The target is the Mth938-like domain-containing protein from Burkholderiales.

Target sequence: MDFQSDTAFQHRITAYGPGWIEVDGERQNSSLLLSSKTGILSWPYPRFDTLDEQAFSQLLQYRPQIIVFGSGSQLRFPRPTWIKALIQQQIGVETMDLYAACRTYNILASEGRNTIFAALIESPDTP

Starting binder sequence: MEKEELKKIQEALKEELFAPIDEIEKKSKEERKKFLQKLAKEISKYMGYEEDYLEEFFETEDWSDVTAVLKHWANSPSFFILFQILIKRLQ

The two are predicted to dock like this:
């Protein structure tokens, strides 16, 4: 007997603001990875300029259909060398600011897509 | 708009977006280098890269990796508009 739930998914974004996002009602103040399969995972990149190839290539292990990259307070595109390994495996990387990424993740996860949200969360005191 | 109509539009857009990449592949090595230098300048302005970074990437990486990145950008909803603008300017 198969159960299909069009509205059920775990680990949704419930709020966001400067320097934080809220996952399942719990505020998060540091960069993170999120999926319905894994929940929150450590992603220890405090600023955009600390990102590197490893930040993205590690996502291969989760075999996602798509990655939503929330680049922080403004739209900033990852360098091609950072995402080359993902592109070679035909894994999409959709880049948008953090708030748009939160909304997009919720939509994709609610549709049952195997989605990793890579959320760059920077301190609001850092330019 | 119905999901099926949107999918048809997206497929037509992909074919148009990828055609210029296929045309680059047909160019001589010299013509391809010139085109990629122009493209690197335009994309770097938009993305905020140092101009030399993307030019160096295009010059040092295998063509298959370069085309994969170009197709990734052309297929991305967040980037395909810029790619269309660049195609017009480089023709």
């Amino acid at each position: 007997m198969d159960f299909q739930s069009d509205t059920a998914f775990q680990h949704r974004i419930t709020a966001y603001g400067p320097g934080w996002i809220e996952v399942d009602g719990e505020r998060q103040n540091s960069s993170l990875l999120l999926s319905s399969k894994t929940g929150i995972l450590s992603w220890p990149y405090p600023r955009f300029d600390t990102l590197d190839e490893q930040a993205f290539s590690q996502l291969l292990q989760y075999r996602p259909q798509i990655i939503v990259f929330g680049s922080g307070s403004q739209l900033r595109f990852p360098r091609p060398t950072w995402i080359k390994a993902l592109i070679q495996q035909q894994i999409g990387v959709e880049t948008m600011d953090l708030y748009a990424a939160c909304r997009t993740y919720n939509i994709l996860a609610s549709e049952g897509r195997n989605t990793i949200f890579a959320a760059l969360i920077e301190s609001p005191d850092t330019p | 708009m119905e999901k099926e109509e949107l999918k048809k539009i997206q497929e037509a857009l992909k074919e148009e977006l990828f055609a210029p990449i296929d045309e680059i592949e047909k160019k001589s090595k010299e013509e391809r280098k010139k085109f990629l230098q122009k493209l690197a300048k335009e994309i770097s302005k938009y993305m905020g890269y140092e101009e030399d970074y993307l030019e160096e990437f295009f010059e040092t990486e295998d063509w298959s990796d370069v085309t994969a990145v170009l197709k990734h950008w052309a297929n991305s909803p967040s980037f395909f508009i810029l790619f269309q603008i660049l195609i017009k300017r480089l023709q």

All structures and outcomes here are computed, and none has been tested by experiment.

## Mutant 1: positions 24 and 47

Swapping the binder's Ile24 to Ala and Met47 to Leu weakens predicted binding. Position 24, in helix 1, has no lasting target contact in either form. Leu47, in helix 2, rests against target Phe77 as the methionine does, so the contacts leave the drop unexplained. The starting design remains the baseline.

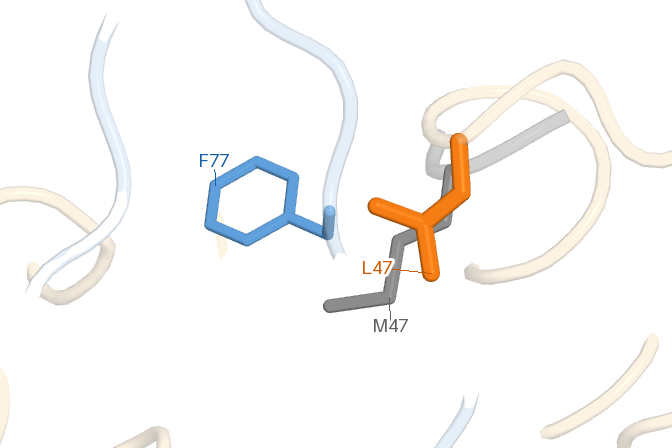
Met47 to Leu beside target Phe77, with the old side chain gray, the new one orange and the target's residues blue. Dashes in these pictures mark polar contacts in a single prediction; the discussion ignores those that don't recur across predictions.

## Mutant 2: positions 69 and 76

With Val69 to Ile and Ser76 to Gln, the design is more likely to bind, by the model. Ile69, in helix 4, keeps the contact with target Pro80 and adds a little hydrophobic bulk. In the following loop, Gln76 trades serine's hydrogen bond with target Glu94 for one to the backbone of target Val93. Binder Glu50 also gains a salt bridge with target Arg79. Either swap could be responsible, and both go into the new baseline.

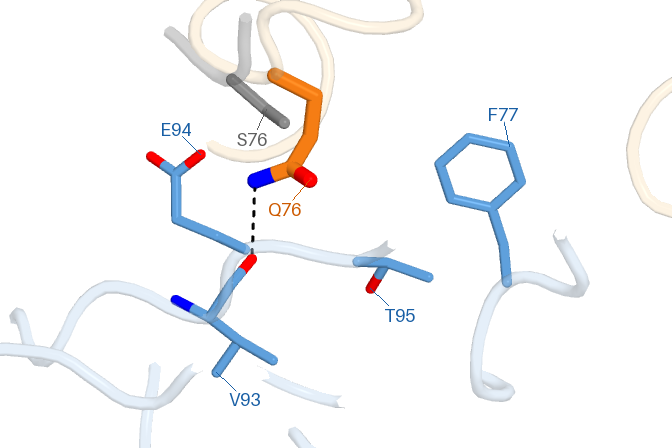
Ser76 to Gln, with target Phe77, Val93, Glu94 and Thr95.

## Mutant 3: positions 34 and 49

Lys34 to Glu together with Tyr49 to Leu makes predicted binding much weaker, and no reliable complex emerges. Lys34, in helix 2, has no steady hold on the target. The loop residue Tyr49 hydrogen-bonds to the backbone of target Pro78 and lies against target Arg79 and Pro80, making it the likelier cause, though the pair cannot settle that.

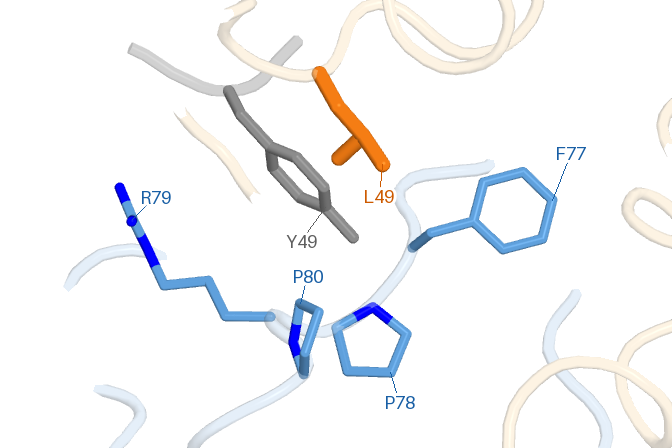
Tyr49 to Leu, laid onto the earlier pose, with target Phe77, Pro78, Arg79 and Pro80.

## Mutant 4: positions 53 and 76

Changing Tyr53 to Glu and Gln76 to Ile leaves the design far less likely to bind, by the model. Tyr53, in helix 3, covers target Arg79, Pro80 and Thr81 and hydrogen-bonds to Thr81. Glutamate keeps only Arg79, forming a salt bridge while binder Glu50 loses its own. Ile76 touches target Phe77 but gives up the bond to target Val93. The new contacts appear to be poor compensation.

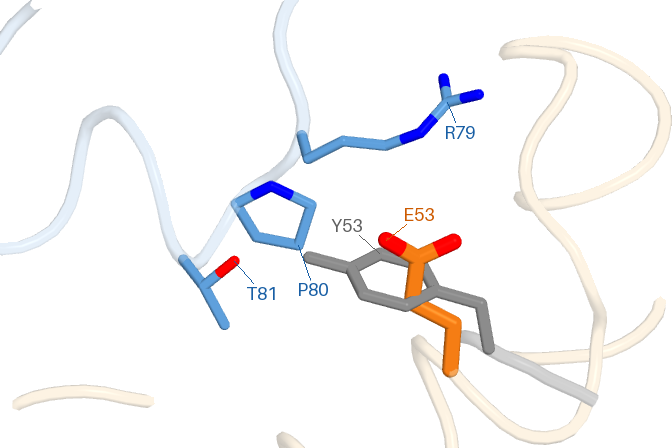
Tyr53 to Glu, with target Arg79, Pro80 and Thr81.

## Mutant 5: position 47

Met47 to Leu, now alone and on the current baseline, sharply weakens predicted binding. The model cannot place the binder with confidence. Leucine is hydrophobic too, but shorter and branched, so methionine's flexible chain probably fits better against target Phe77.

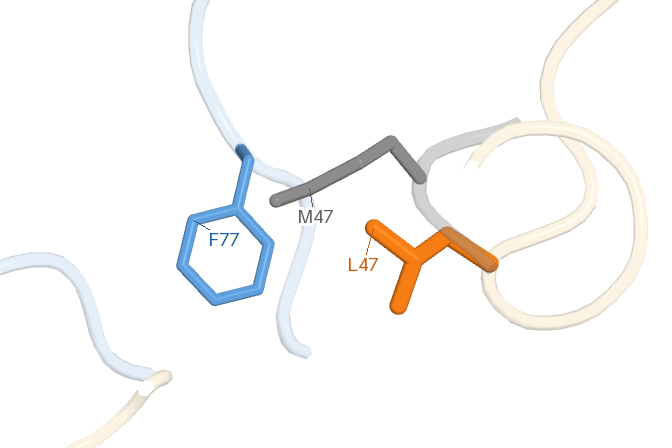
Met47 to Leu, next to target Phe77.

## Mutant 6: positions 53 and 79

Predicted binding is weaker with Tyr53 to Gly and Phe79 to Leu. Glycine gives up the tyrosine's whole hold on target Arg79, Pro80 and Thr81, and tends to loosen a helix. In the binder's loop, Leu79 still meets target Phe77, although binder Tyr46 loses that contact. The missing tyrosine is the more obvious suspect, but neither swap is isolated.

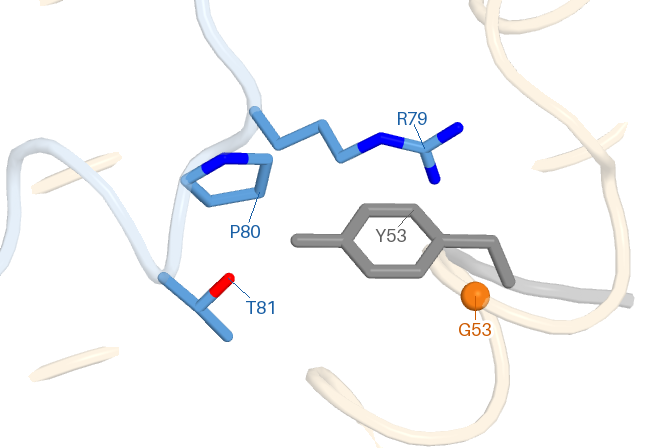
Tyr53 to Gly, with target Arg79, Pro80 and Thr81.

## Mutant 7: position 75

Asn75 to Arg leaves predicted binding essentially unchanged. Neither side chain engages the target consistently from this spot in helix 4. Binder Asp65 loses its salt bridge with target Lys84 and leans on target Gln88, which suggests that this bridge matters little. The baseline keeps Asn75.

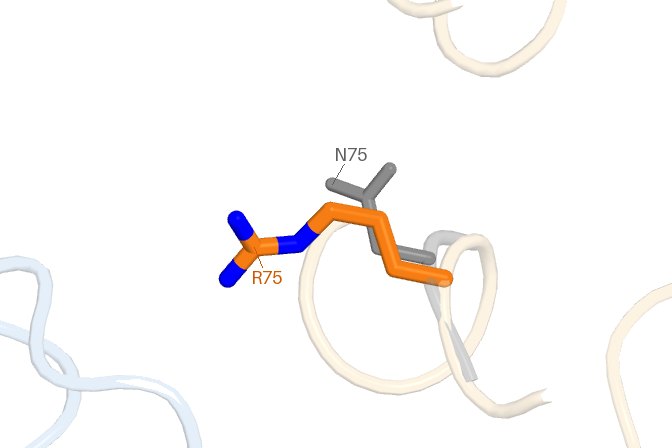
Asn75 to Arg, with no target residue close enough to be drawn.

## Mutant 8: position 77

The binder's Pro77 to Asp makes binding much less likely in the model. Both residues only graze target Glu94, but farther away binder Tyr46 leaves target Phe77, and binder Tyr53 loses its bond to the backbone of target Thr81. Proline restricts the backbone, so its job may be to hold this loop in shape.

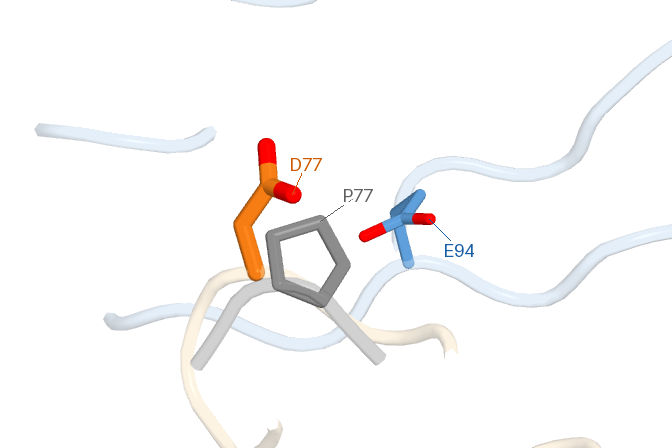
Pro77 to Asp, near target Glu94.

## Mutant 9: position 49

When Tyr49 to Leu is made by itself, predicted binding is far weaker. Leucine contacts target Phe77 in place of Pro78, Arg79 and Pro80, and its side chain cannot hydrogen-bond. Binder Tyr53 now bonds to the backbone of target Pro78 and abandons its bonds to target Thr81. Tyr49 thus seems both to grip the target and to keep its neighbor in position.

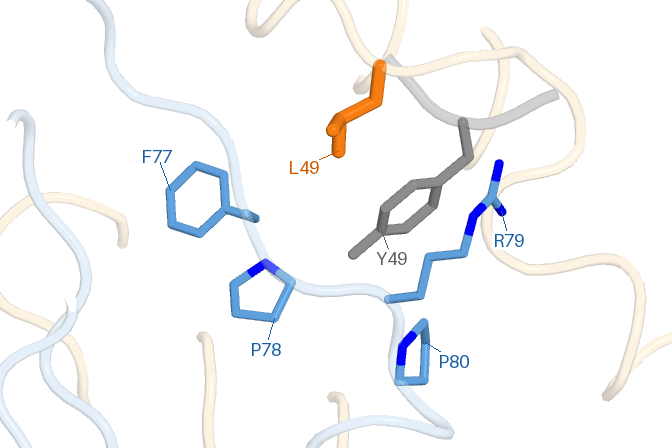
Tyr49 to Leu, with target Phe77, Pro78, Arg79 and Pro80.

## Mutant 10: positions 47 and 69

Pairing Met47 to Asp with Ile69 to Leu greatly weakens predicted binding. Asp47 only brushes target Leu75 and Phe77, greasy partners for a charged group. Leu69 stays on target Pro80, but the binder shifts, and its Tyr49 lets go of target Pro78 and Arg79. Losing methionine could account for this, though Leu69 may contribute.

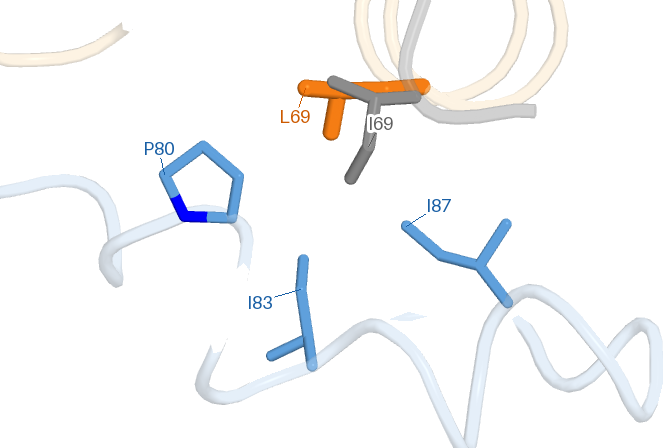
Ile69 to Leu, with target Pro80, Ile83 and Ile87.

## Mutant 11: position 77

With the binder's Pro77 to Gln, the model finds binding far less likely and gives no dependable pose. Glutamine is neutral, so repulsion from target Glu94 cannot be the general explanation at this position. A loop that has lost its stiffness fits both swaps.

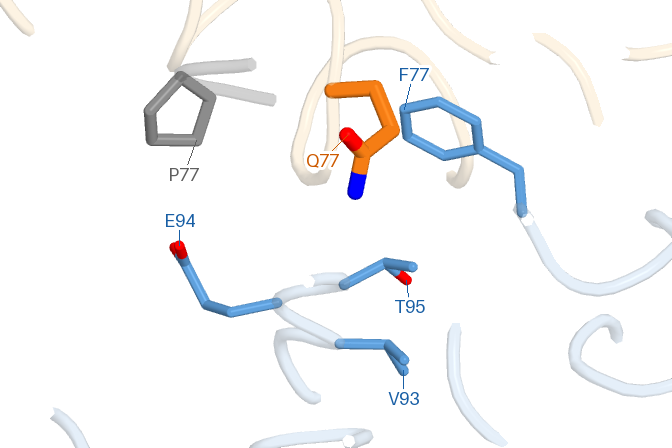
Pro77 to Gln, laid onto the earlier pose, with target Phe77, Val93, Glu94 and Thr95.

## Mutant 12: position 77

Swapping the binder's Pro77 to Leu also gives much weaker predicted binding, with no trustworthy placement. Charged, polar and hydrophobic replacements all do badly here. Since proline hardly reaches the target, its backbone geometry is probably what counts.

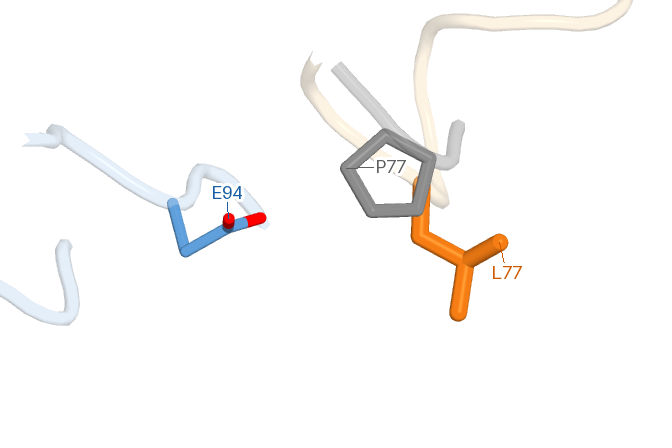
Pro77 to Leu, near target Glu94.

## Mutant 13: positions 57 and 72

Phe57 to Trp plus His72 to Thr is far less likely to bind, by the model, and the docking is uncertain. In the baseline, Phe57 in helix 3 sits against target Pro80 and Thr81, while His72 in helix 4 spans target Ile83, Ile87 and Val93. Tryptophan may crowd its site, threonine may be too short for its own, or both.

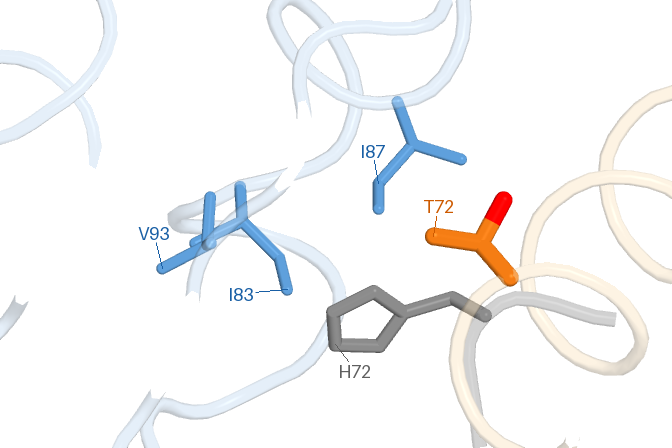
His72 to Thr, with target Ile83, Ile87 and Val93.

## Mutant 14: position 69

Predicted binding falls steeply for Ile69 to Tyr, and no convincing complex forms. Valine and isoleucine both fit against target Pro80, so a large ring with a hydroxyl probably needs more room than this site offers.

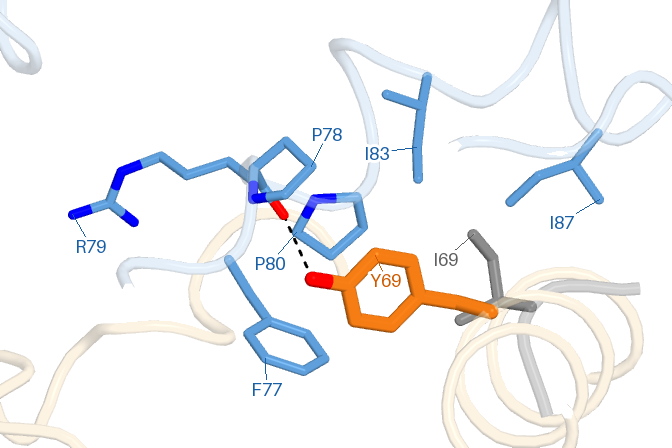
Ile69 to Tyr, with target Phe77, Pro78, Arg79, Pro80, Ile83 and Ile87.

## Mutant 15: positions 46 and 68

Tyr46 to Trp with Ala68 to Tyr makes predicted binding much weaker and leaves the binder's position unresolved. In the baseline, Tyr46 in helix 2 leans on target Phe77, and Ala68 in helix 4 just reaches target Ile87. Both swaps add bulk, and either might hold the two surfaces apart.

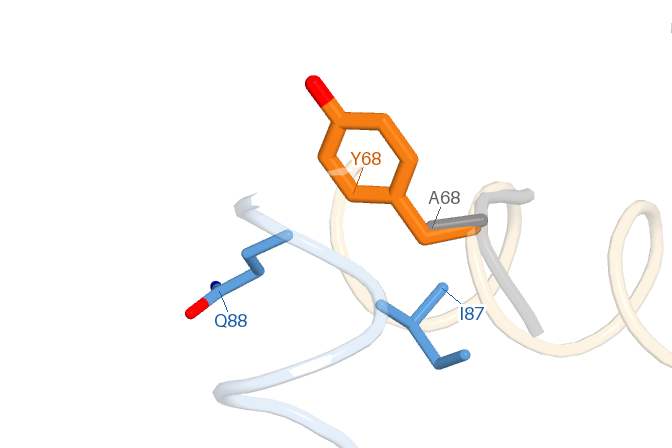
Ala68 to Tyr, with target Ile87 and Gln88.

## Mutant 16: positions 69 and 79

The combination of Ile69 to Phe and Phe79 to Met is much less likely to bind, according to the model. Phe69 meets target Pro80, Ile83 and Ile87, and Met79 remains on target Phe77. However, the binder moves: its Tyr46 and Met47 leave target Phe77, and its Tyr49 loses the bond to target Pro78. Crowding at position 69 would agree with the tyrosine result, though Met79 may share the blame.

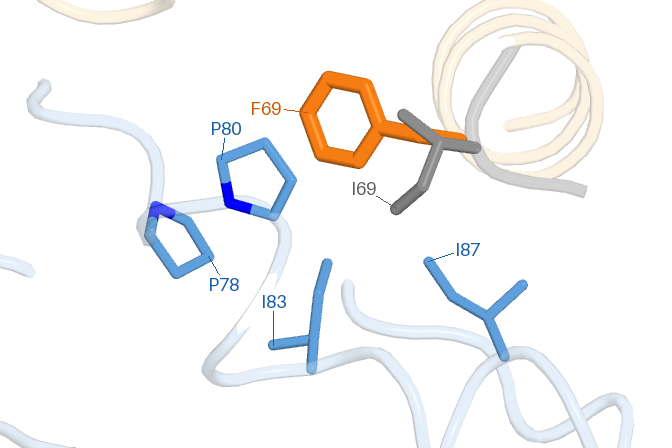
Ile69 to Phe, with target Pro78, Pro80, Ile83 and Ile87.

## Mutant 17: positions 57 and 76

For Phe57 to Trp and Gln76 to Arg, predicted binding is far weaker. Trp57 keeps target Pro80 and Thr81, while Arg76 exchanges the backbone bond to target Val93 for a salt bridge with target Glu94. Binder Tyr49 slips off target Arg79 and Pro80, and binder Tyr46 off target Phe77. Either swap could be disturbing this packing, and the salt bridge does not make up for it.

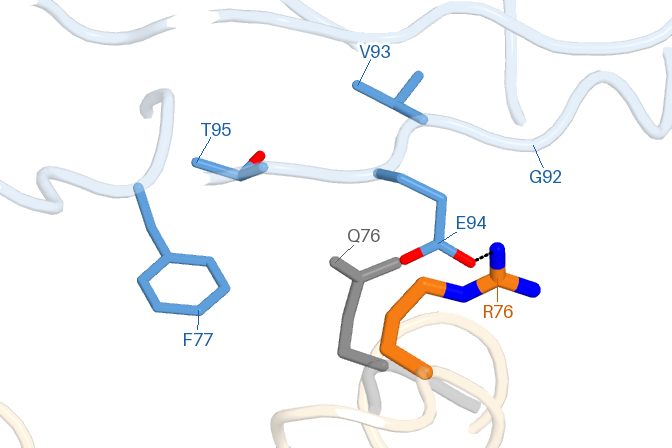
Gln76 to Arg, with target Phe77, Gly92, Val93, Glu94 and Thr95.

## Mutant 18: position 65

Asp65 to Val strengthens predicted binding. From helix 4, aspartate makes a salt bridge with target Lys84 and a hydrogen bond with target Gln88. Valine gives up these bonds and nestles against both residues, while binder Glu61 still pairs with the lysine's charge. Their carbon stems may suit a small hydrophobic partner, which is cheaper to strip of water than a carboxylate. This swap joins the baseline.

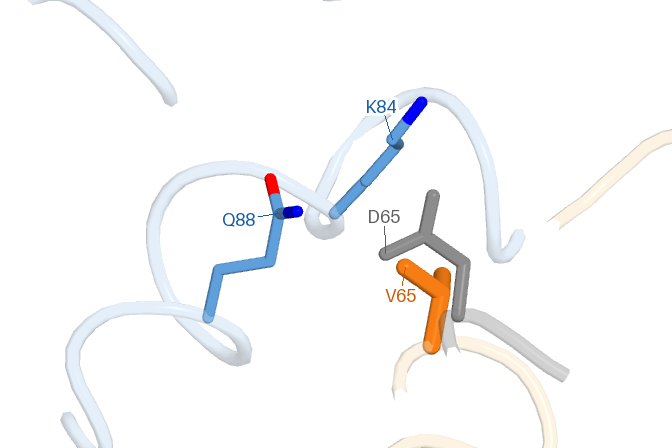
Asp65 to Val, with target Lys84 and Gln88.

## What the target wants

The best design carries Asp65 to Val, Val69 to Ile and Ser76 to Gln. It has a confidently modelled interface and is far more likely to bind than the start, by the model.

Final binder sequence: MEKEELKKIQEALKEELFAPIDEIEKKSKEERKKFLQKLAKEISKYMGYEEDYLEEFFETEDWSVVTAILKHWANQPSFFILFQILIKRLQ

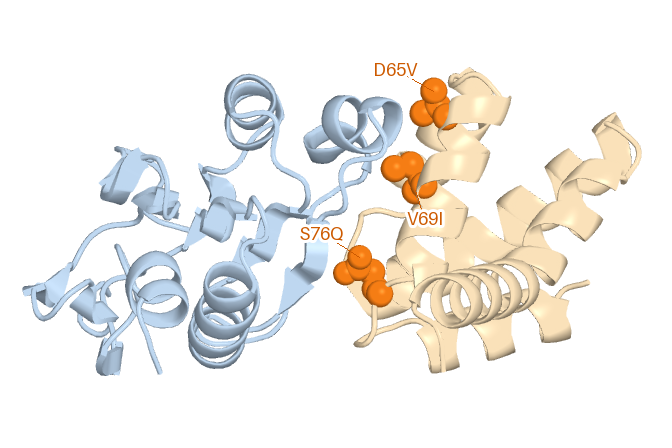
The whole final complex, with the target pale blue, the binder pale orange and the side chains that differ from the start as orange spheres.

The predictions favor a close, mostly hydrophobic fit around target Phe77 and Pro80. The binder's Tyr46, Met47 and Phe79 meet target Phe77, with flexible methionine preferred to leucine at 47. Its Tyr49, Tyr53, Phe57, Ile69 and Trp73 surround target Pro80. Tyrosine suits 49 and 53, supplying both a ring and hydrogen bonds, while position 69 favors a compact, branched side chain.

Elsewhere on the binder, the model prefers valine to aspartate at 65, with Glu50 and Glu61 supplying salt bridges to target Arg79 and Lys84. His72 covers target Ile83, Ile87 and Val93, and Gln76 and Ser78 offer neutral polar groups to the target's strand backbone. The evidence for His72 and Gln76 comes only from paired swaps, as it does for Tyr46, Tyr53, Phe57 and Phe79.

The predictions argue against replacing binder Pro77, Tyr49 or Met47, against putting a large ring at 69 and, less certainly, against adding bulk at 46, 57 or 68 or trading hydrogen bonds at 53 or 76 for a salt bridge.